# Nanobody substitutions against a carboxypeptidase regulatory-like domain

The nanobody covers a surface of strands and loops where leucines and prolines lie among charged side chains and exposed backbone. The target is a carboxypeptidase regulatory-like domain-containing protein from Thermodesulfobacteriota, possibly just one domain of it. All structures and binding outcomes here are computed, not measured.

Target sequence: MRNHLSVFLLTLVFLCCATHGAHAHKVNIFAYVEGGTVFTESYFPDGKPVSGGLIEVQDTKGNKLLEGKTDEKGLFSFPLPKNENLTIIINATMGHKNSFLLKESEM

Starting nanobody: EVQLVESGGGLVQAGGSLRLSCVASGITISNYMLAWYRQPPGNERDWVATIDSEKIYYADSVKGRFTVSRDNAKNTLYLQMNSLEPEDTATYYCWDFNNDIWGQGTLVTVSS

Backbone model:
Amino acid sequence: MRNHLSVFLLTLVFLCCATHGAHAHKVNIFAYVEGGTVFTESYFPDGKPVSGGLIEVQDTKGNKLLEGKTDEKGLFSFPLPKNENLTIIINATMGHKNSFLLKESEM
Amino acid sequence: EVQLVESGGGLVQAGGSLRLSCVASGITISNYMLAWYRQPPGNERDWVATIDSEKIYYADSVKGRFTVSRDNAKNTLYLQMNSLEPEDTATYYCWDFNNDIWGQGTLVTVSS
Repeated sequence: MRNHLSVFLLTLVFLCCATHGAHAHKVNIFAYVEGGTVFTESYFPDGKPVSGGLIEVQDTKGNKLLEGKTDEKGLFSFPLPKNENLTIIINATMGHKNSFLLKESEM
Repeated sequence: EVQLVESGGGLVQAGGSLRLSCVASGITISNYMLAWYRQPPGNERDWVATIDSEKIYYADSVKGRFTVSRDNAKNTLYLQMNSLEPEDTATYYCWDFNNDIWGQGTLVTVSS
């Protein structure tokens, strides 16, 4: 624990270990389509890449379509499955996760 | 209309193998994204594998043990299951993502 810290909240930093509450421990993900391929980039708030993070791609009903892991630059790509909204989820270490909605209009 | 029919399930001992078939009608399987799912007794459906054109994706729990293939002449998708474990016991379903059509399922029971 620490300054940042402080007593103010019970655990803002620790919240991160158990929840999404500590912003410094959040992960970010961005995705776009180019030439029929979906490219994703995953990174921590300080800009460091999420290496070995689990990518999960879901349809609009939550059905999983595929999984993969990010490389050492935080990158993962896959062929565009179909023109339909996709939810792309990154799971990093320590329980940090986020998602990106890739809209049909961006395809 | 699109239909998917699974078959090949049965009782097998741990360490054994089975091959499941999913025969499709109303679509040409090589042009569609298809998946295998399974539902263990008393649990929700779990994703097993997906095939889209030439790319095949597997759940970590089955990588190296299960193989997806297809026979375009028979319009049939296969799931070859090797080194079966009791936790592979489930009803296995074929799913057509593009049309959102499920088969009726085929039961696989792996005994210890």

Each variant is built on and compared with the baseline, the best design so far. Substitutions are always in the binder, and carry forward only where stated.

## M33V

What happens when valine replaces Met33 in the binder's CDR1?

Prediction: M33V is computed to be strongly unfavorable. Met33 rests against target Pro81, whereas the variant has no reliable placement. In this background, the shorter side chain may leave too little nonpolar contact.

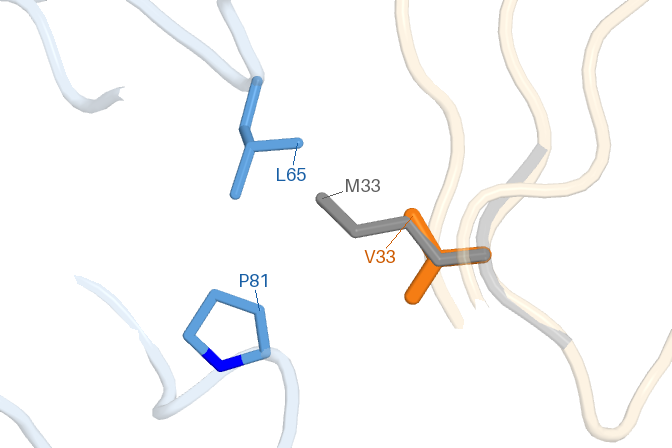
M33V near Leu65 and Pro81, with the old side chain gray, the new orange and target residues blue. The close-ups each come from a single predicted structure, whose polar contacts are dashed; a bond that most other predictions lack is treated as absent in the text.

## S53N

How does asparagine fare in place of Ser53 in CDR2?

Prediction: S53N greatly underperforms in silico. Binder Ser53 has no consistent partner on the target, so contacts do not explain why the variant's binding mode becomes uncertain.

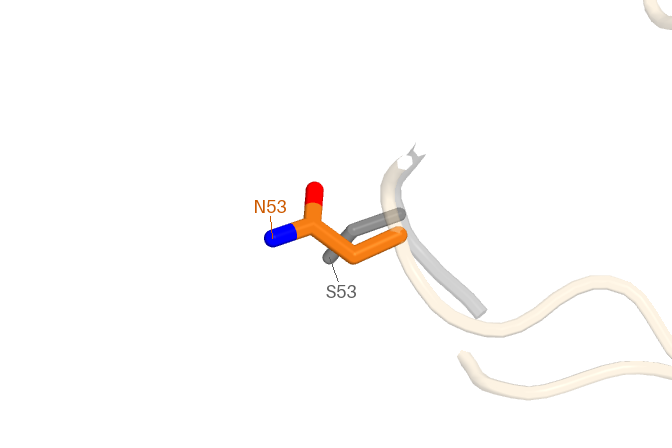
S53N, with no target residue near enough to draw.

## F97H

What does histidine do in place of Phe97 in CDR3?

Prediction: F97H is expected to be a much weaker binder. Phe97 lies against target Asp59, Leu65 and Lys82, but the variant cannot be placed with confidence. Histidine keeps a ring while adding polarity, which probably suits the leucine poorly.

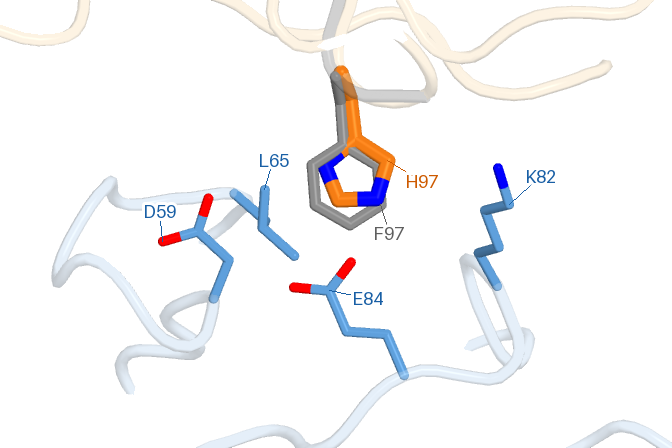
F97H beside target Asp59, Leu65 and Lys82.

## T50W

What follows when Thr50 in CDR2 becomes tryptophan?

Prediction: T50W is predicted to destabilize the complex severely. Thr50 hydrogen-bonds to the backbone of target Leu65, and no convincing arrangement survives its replacement. Losing the hydroxyl, adding bulk, or both could be responsible.

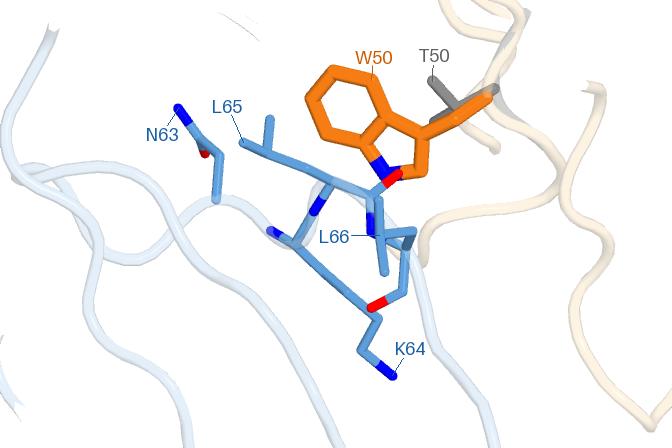
T50W beside target Lys64, Leu65 and Leu66.

## F97N

How does asparagine compare with the binder's Phe97?

Prediction: F97N underperforms by a wide margin in silico. The ring that meets target Asp59, Leu65 and Lys82 is gone, and the binding mode is unresolved. As with histidine, this suggests a need for nonpolar surface.

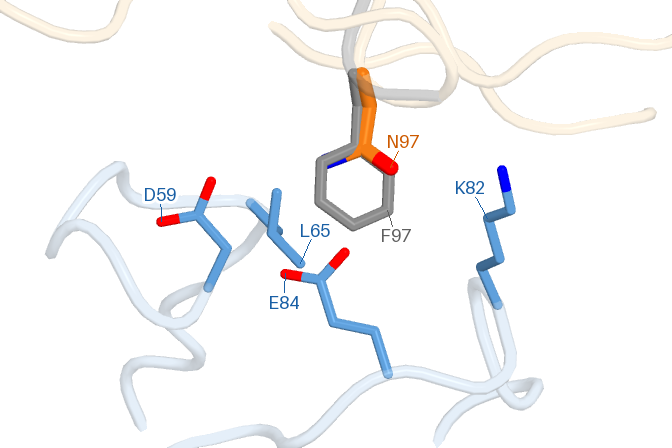
F97N near target Asp59, Leu65 and Lys82.

## T50L + Y57V + N98W

What do T50L + Y57V + N98W do across CDR2 and CDR3?

Prediction: The combination is computed to be highly unfavorable. In the baseline, Thr50 bonds to target Leu65, Tyr57 leans on target Leu66, and Asn98 meets target Lys82 through packing and a backbone hydrogen bond. The variant lacks a dependable position, and no single substitution can be blamed.

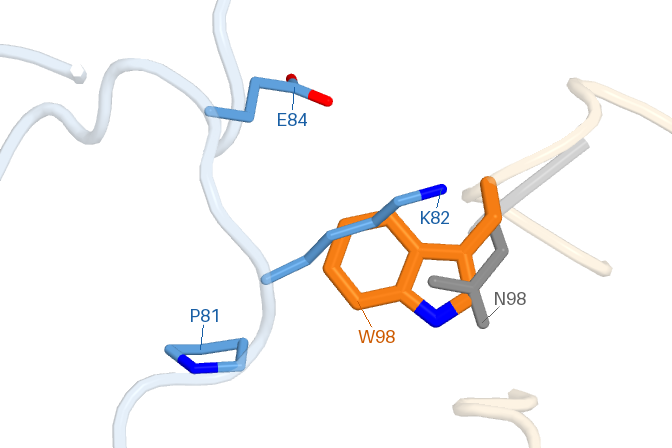
N98W near target Pro81, Lys82 and Glu84.

## M33L + D52N + Y57N

How do M33L + D52N + Y57N act in CDR1 and CDR2?

Prediction: A much weaker binder is expected. Met33 and Tyr57 originally cover target Pro81 and Leu66, while binder Asp52 has no regular partner. No trustworthy complex emerges afterward. Losing the aromatic ring may matter, though the three effects cannot be separated.

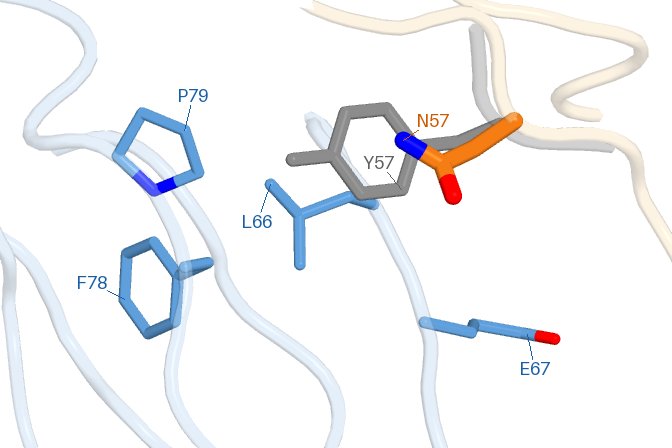
Y57N near target Leu66, Phe78 and Pro79.

## D52I

What happens when isoleucine replaces Asp52 in CDR2?

Prediction: D52I greatly outperforms the baseline in silico and is carried forward. Where aspartate makes no lasting contact, Ile52 nestles against target Pro79 and Pro81. Binder Tyr32 also gains contacts with target Leu80 and Pro81, including a hydrogen bond to the leucine's backbone. Proline rings offer nonpolar surface, which plausibly suits a hydrocarbon side chain better than a carboxylate that is costly to strip of water.

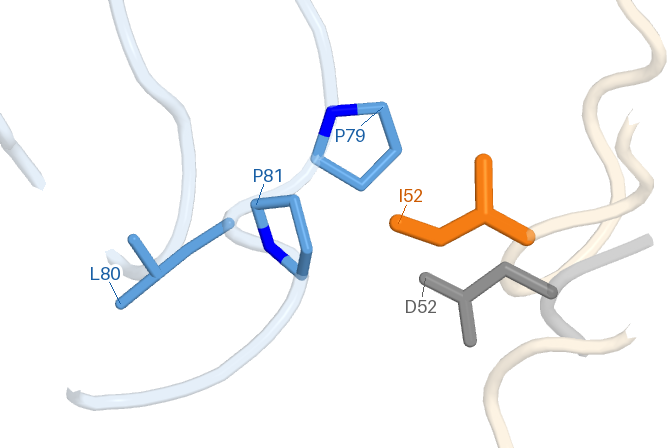
D52I beside target Pro79, Leu80 and Pro81.

## Y32L + T50V + I52L

What comes of Y32L + T50V + I52L in CDR1 and CDR2?

Prediction: Together they are predicted to destabilize the complex greatly. The binder sits differently: Val50 meets target Phe30, and Leu52 meets target Phe30, Glu41 and Tyr43 instead of the prolines. Binder Leu32 finds no steady partner. Losing the hydrogen bonds from Tyr32 and Thr50 to the target backbone may contribute to the move.

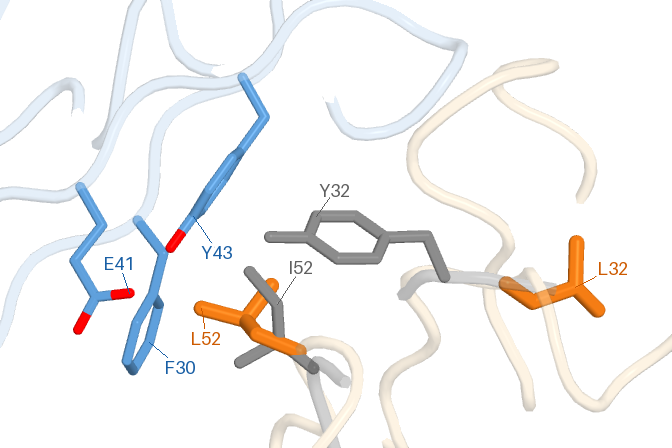
I52L and Y32L, with target Phe30, Glu41 and Tyr43.

## Y32N + M33V + F97V

How do Y32N + M33V + F97V fare in CDR1 and CDR3?

Prediction: This variant is expected to be a stronger binder, and it becomes the baseline. Asn32 gives up the tyrosine's contacts with target Leu80 and Pro81. Val33 keeps target Pro81 but loses Leu65, while Val97 keeps target Leu65 and Lys82 but loses Asp59 and Pro81.

These losses do not explain the gain, and no substitution earns individual credit. M33V alone is strongly unfavorable in the starting design, so its effect probably depends on its neighbors.

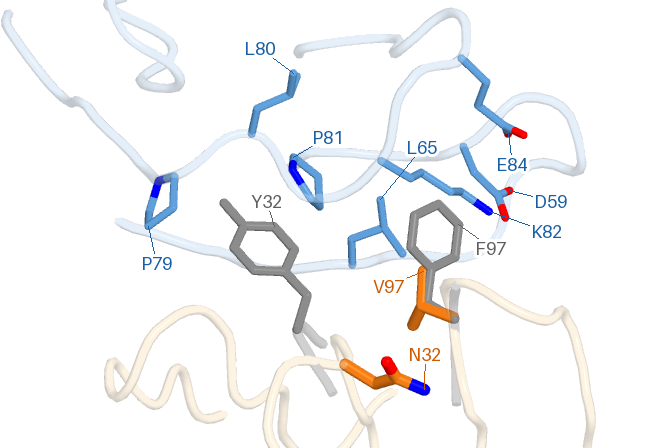
F97V and Y32N, with target Leu65, Leu80, Pro81 and Lys82.

## W95E

What does glutamate do in place of Trp95 in CDR3?

Prediction: W95E is computed to be unfavorable. Trp95 covers target Asn63 and Leu65, whereas glutamate holds no consistent contact, and binder Val97 also leaves that leucine. Binder Asp100 gains a salt bridge to target Lys82 but approaches the like charges of target Asp59 and Glu84. Lost packing and added repulsion may outweigh the bridge.

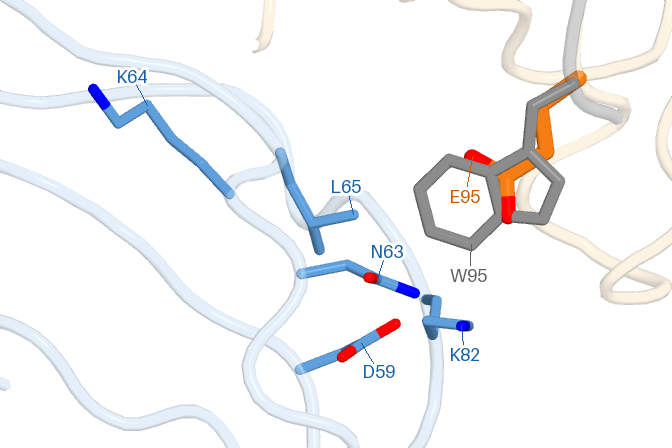
W95E near target Asp59, Asn63 and Leu65.

## Y57A

What follows when Tyr57 in CDR2 becomes alanine?

Prediction: In silico, Y57A underperforms heavily. The tyrosine spans target Leu66 and Pro79, while alanine only grazes target Leu66 and Glu67. A methyl group seems too small to cover this nonpolar patch.

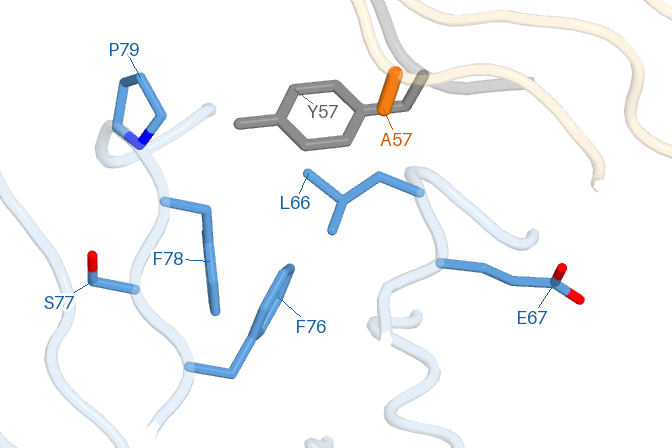
Y57A beside target Leu66, Glu67 and Pro79.

## V97E

How does glutamate compare with Val97 in CDR3?

Prediction: V97E is predicted to destabilize the complex sharply. Valine sits against target Leu65 and Lys82, but the variant has no credible placement. Despite the nearby lysine, burying a charge beside leucine is probably costly, consistent with the earlier polar replacements.

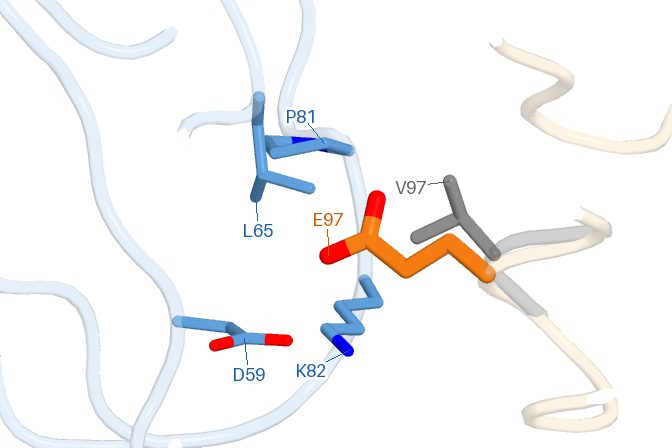
V97E near target Asp59, Leu65 and Lys82.

## A59H

What happens when histidine replaces Ala59 in CDR2?

Prediction: A59H is computed to be about neutral, and the baseline stays. Both side chains merely brush target Glu67, suggesting a peripheral position with room to spare.

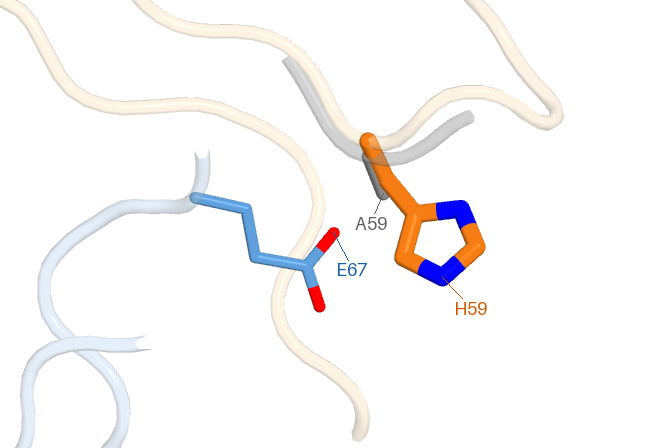
A59H beside target Glu67.

## V97I

How does isoleucine fare in place of the binder's Val97?

Prediction: V97I roughly matches the baseline in silico and is not kept. Both residues contact target Leu65 and Lys82. Their shared branched, nonpolar character appears to matter more than the extra carbon.

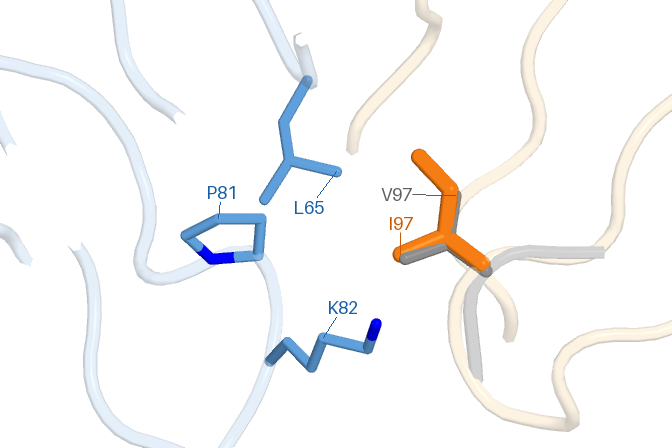
V97I near target Leu65, Pro81 and Lys82.

## T50I + A59I + V97T

What comes of T50I + A59I + V97T in CDR2 and CDR3?

Prediction: The result is expected to bind far more weakly. Binder Thr50 and Val97 both engage target Leu65 in the baseline, while Ala59 skims target Glu67. The variant's placement is uncertain. Removing a bonding hydroxyl at one position and adding a hydroxyl to a nonpolar contact at another could each contribute.

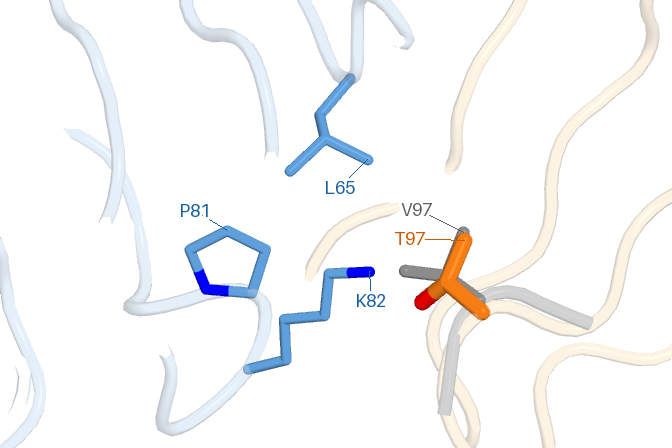
V97T near target Leu65, Pro81 and Lys82.

## W95S

What does serine do in place of the binder's Trp95?

Prediction: W95S is computed to be very unfavorable. Serine maintains neither of the ring's contacts with target Asn63 and Leu65. A new backbone hydrogen bond between framework Asp60 and target Glu67 apparently cannot compensate for the missing surface.

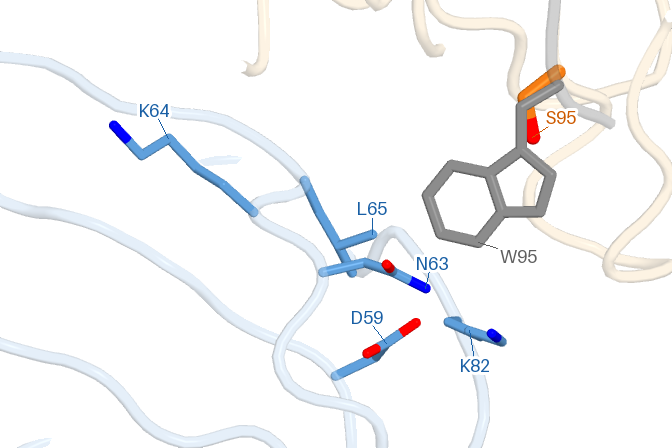
W95S beside target Asn63, Lys64 and Leu65.

## I52M + W95R + D100L

How do I52M + W95R + D100L act in CDR2 and CDR3?

Prediction: This set substantially underperforms in silico. Met52 extends the contact with target Pro79 to Leu66 and Pro81. Arg95 keeps target Asn63 and forms a salt bridge to target Asp59, but loses Leu65. Leu100 forfeits the salt bridge to target Lys61 and scarcely reaches Lys82. The new contacts seem not to repay those lost, although the individual effects are unknown.

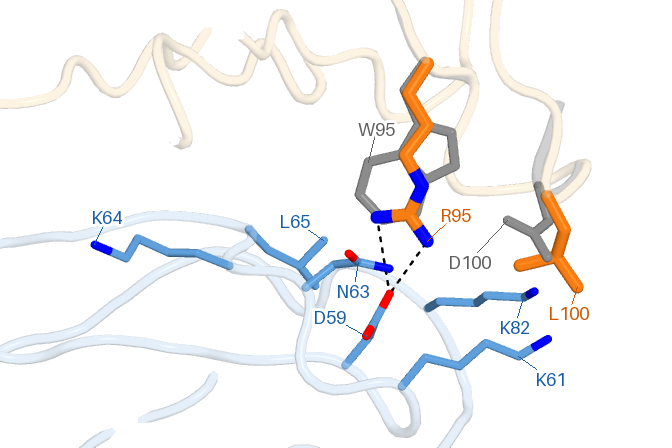
W95R and D100L, with target Asp59, Lys61, Asn63 and Leu65.

## T50I

What happens when isoleucine alone replaces the binder's Thr50?

Prediction: T50I is predicted to destabilize the complex greatly. Threonine both touches target Leu65 and bonds to its backbone, whereas the variant settles into no reliable arrangement. Isoleucine is similarly branched but larger and lacks the hydroxyl, suggesting that this position needs a small hydrogen-bonding side chain.

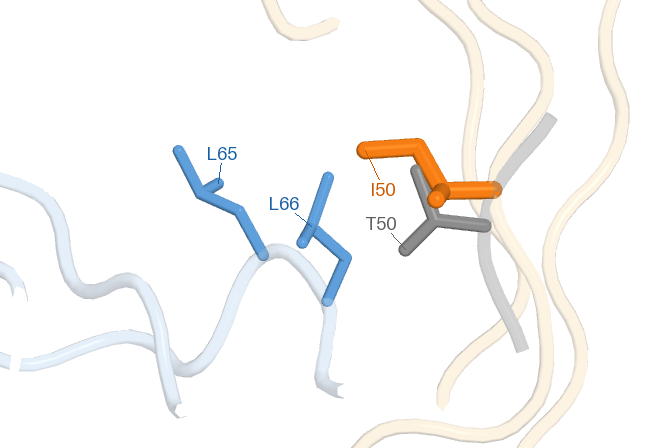
T50I beside target Leu65 and Leu66.

## Y32N + M33V + D52I + F97V

The best design carries these four substitutions. It far outperforms the starting nanobody in silico, with a confidently modelled interface.

Final sequence: EVQLVESGGGLVQAGGSLRLSCVASGITISNNVLAWYRQPPGNERDWVATIISEKIYYADSVKGRFTVSRDNAKNTLYLQMNSLEPEDTATYYCWDVNNDIWGQGTLVTVSS

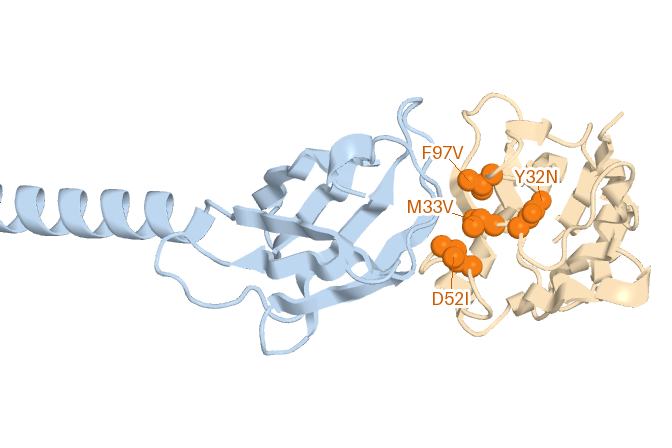
The final complex, with the target pale blue, the binder pale orange and the substituted side chains as orange spheres.

## What does this target want from a binder?

The predictions favor nonpolar cover for the target's leucines and prolines. Around target Leu65, that means the broad ring of binder Trp95 and a valine or isoleucine at binder position 97. Binder Tyr57 spans target Leu66 and Pro79, while Ile52 and Val33 meet target Pro79 and Pro81 respectively. Isoleucine in place of aspartate at position 52 is the only substitution computed to help on its own.

The predictions also favor hydrogen bonding to exposed target backbone, most clearly from binder Thr50 to target Leu65. Framework Tyr37 and Trp47 bond to the same stretch, though neither is varied. In CDR3, Asn98 bonds to the backbone of target Pro81 and Asp100 pairs with target Lys61, but both are changed only in combinations.

On the binder, the predictions argue against polar or charged residues at 97, removing the rings at 57 or 95, and larger nonpolar residues at 50. Position 59 tolerates histidine, yet S53N shows that a residue without steady target contact is not necessarily free to change.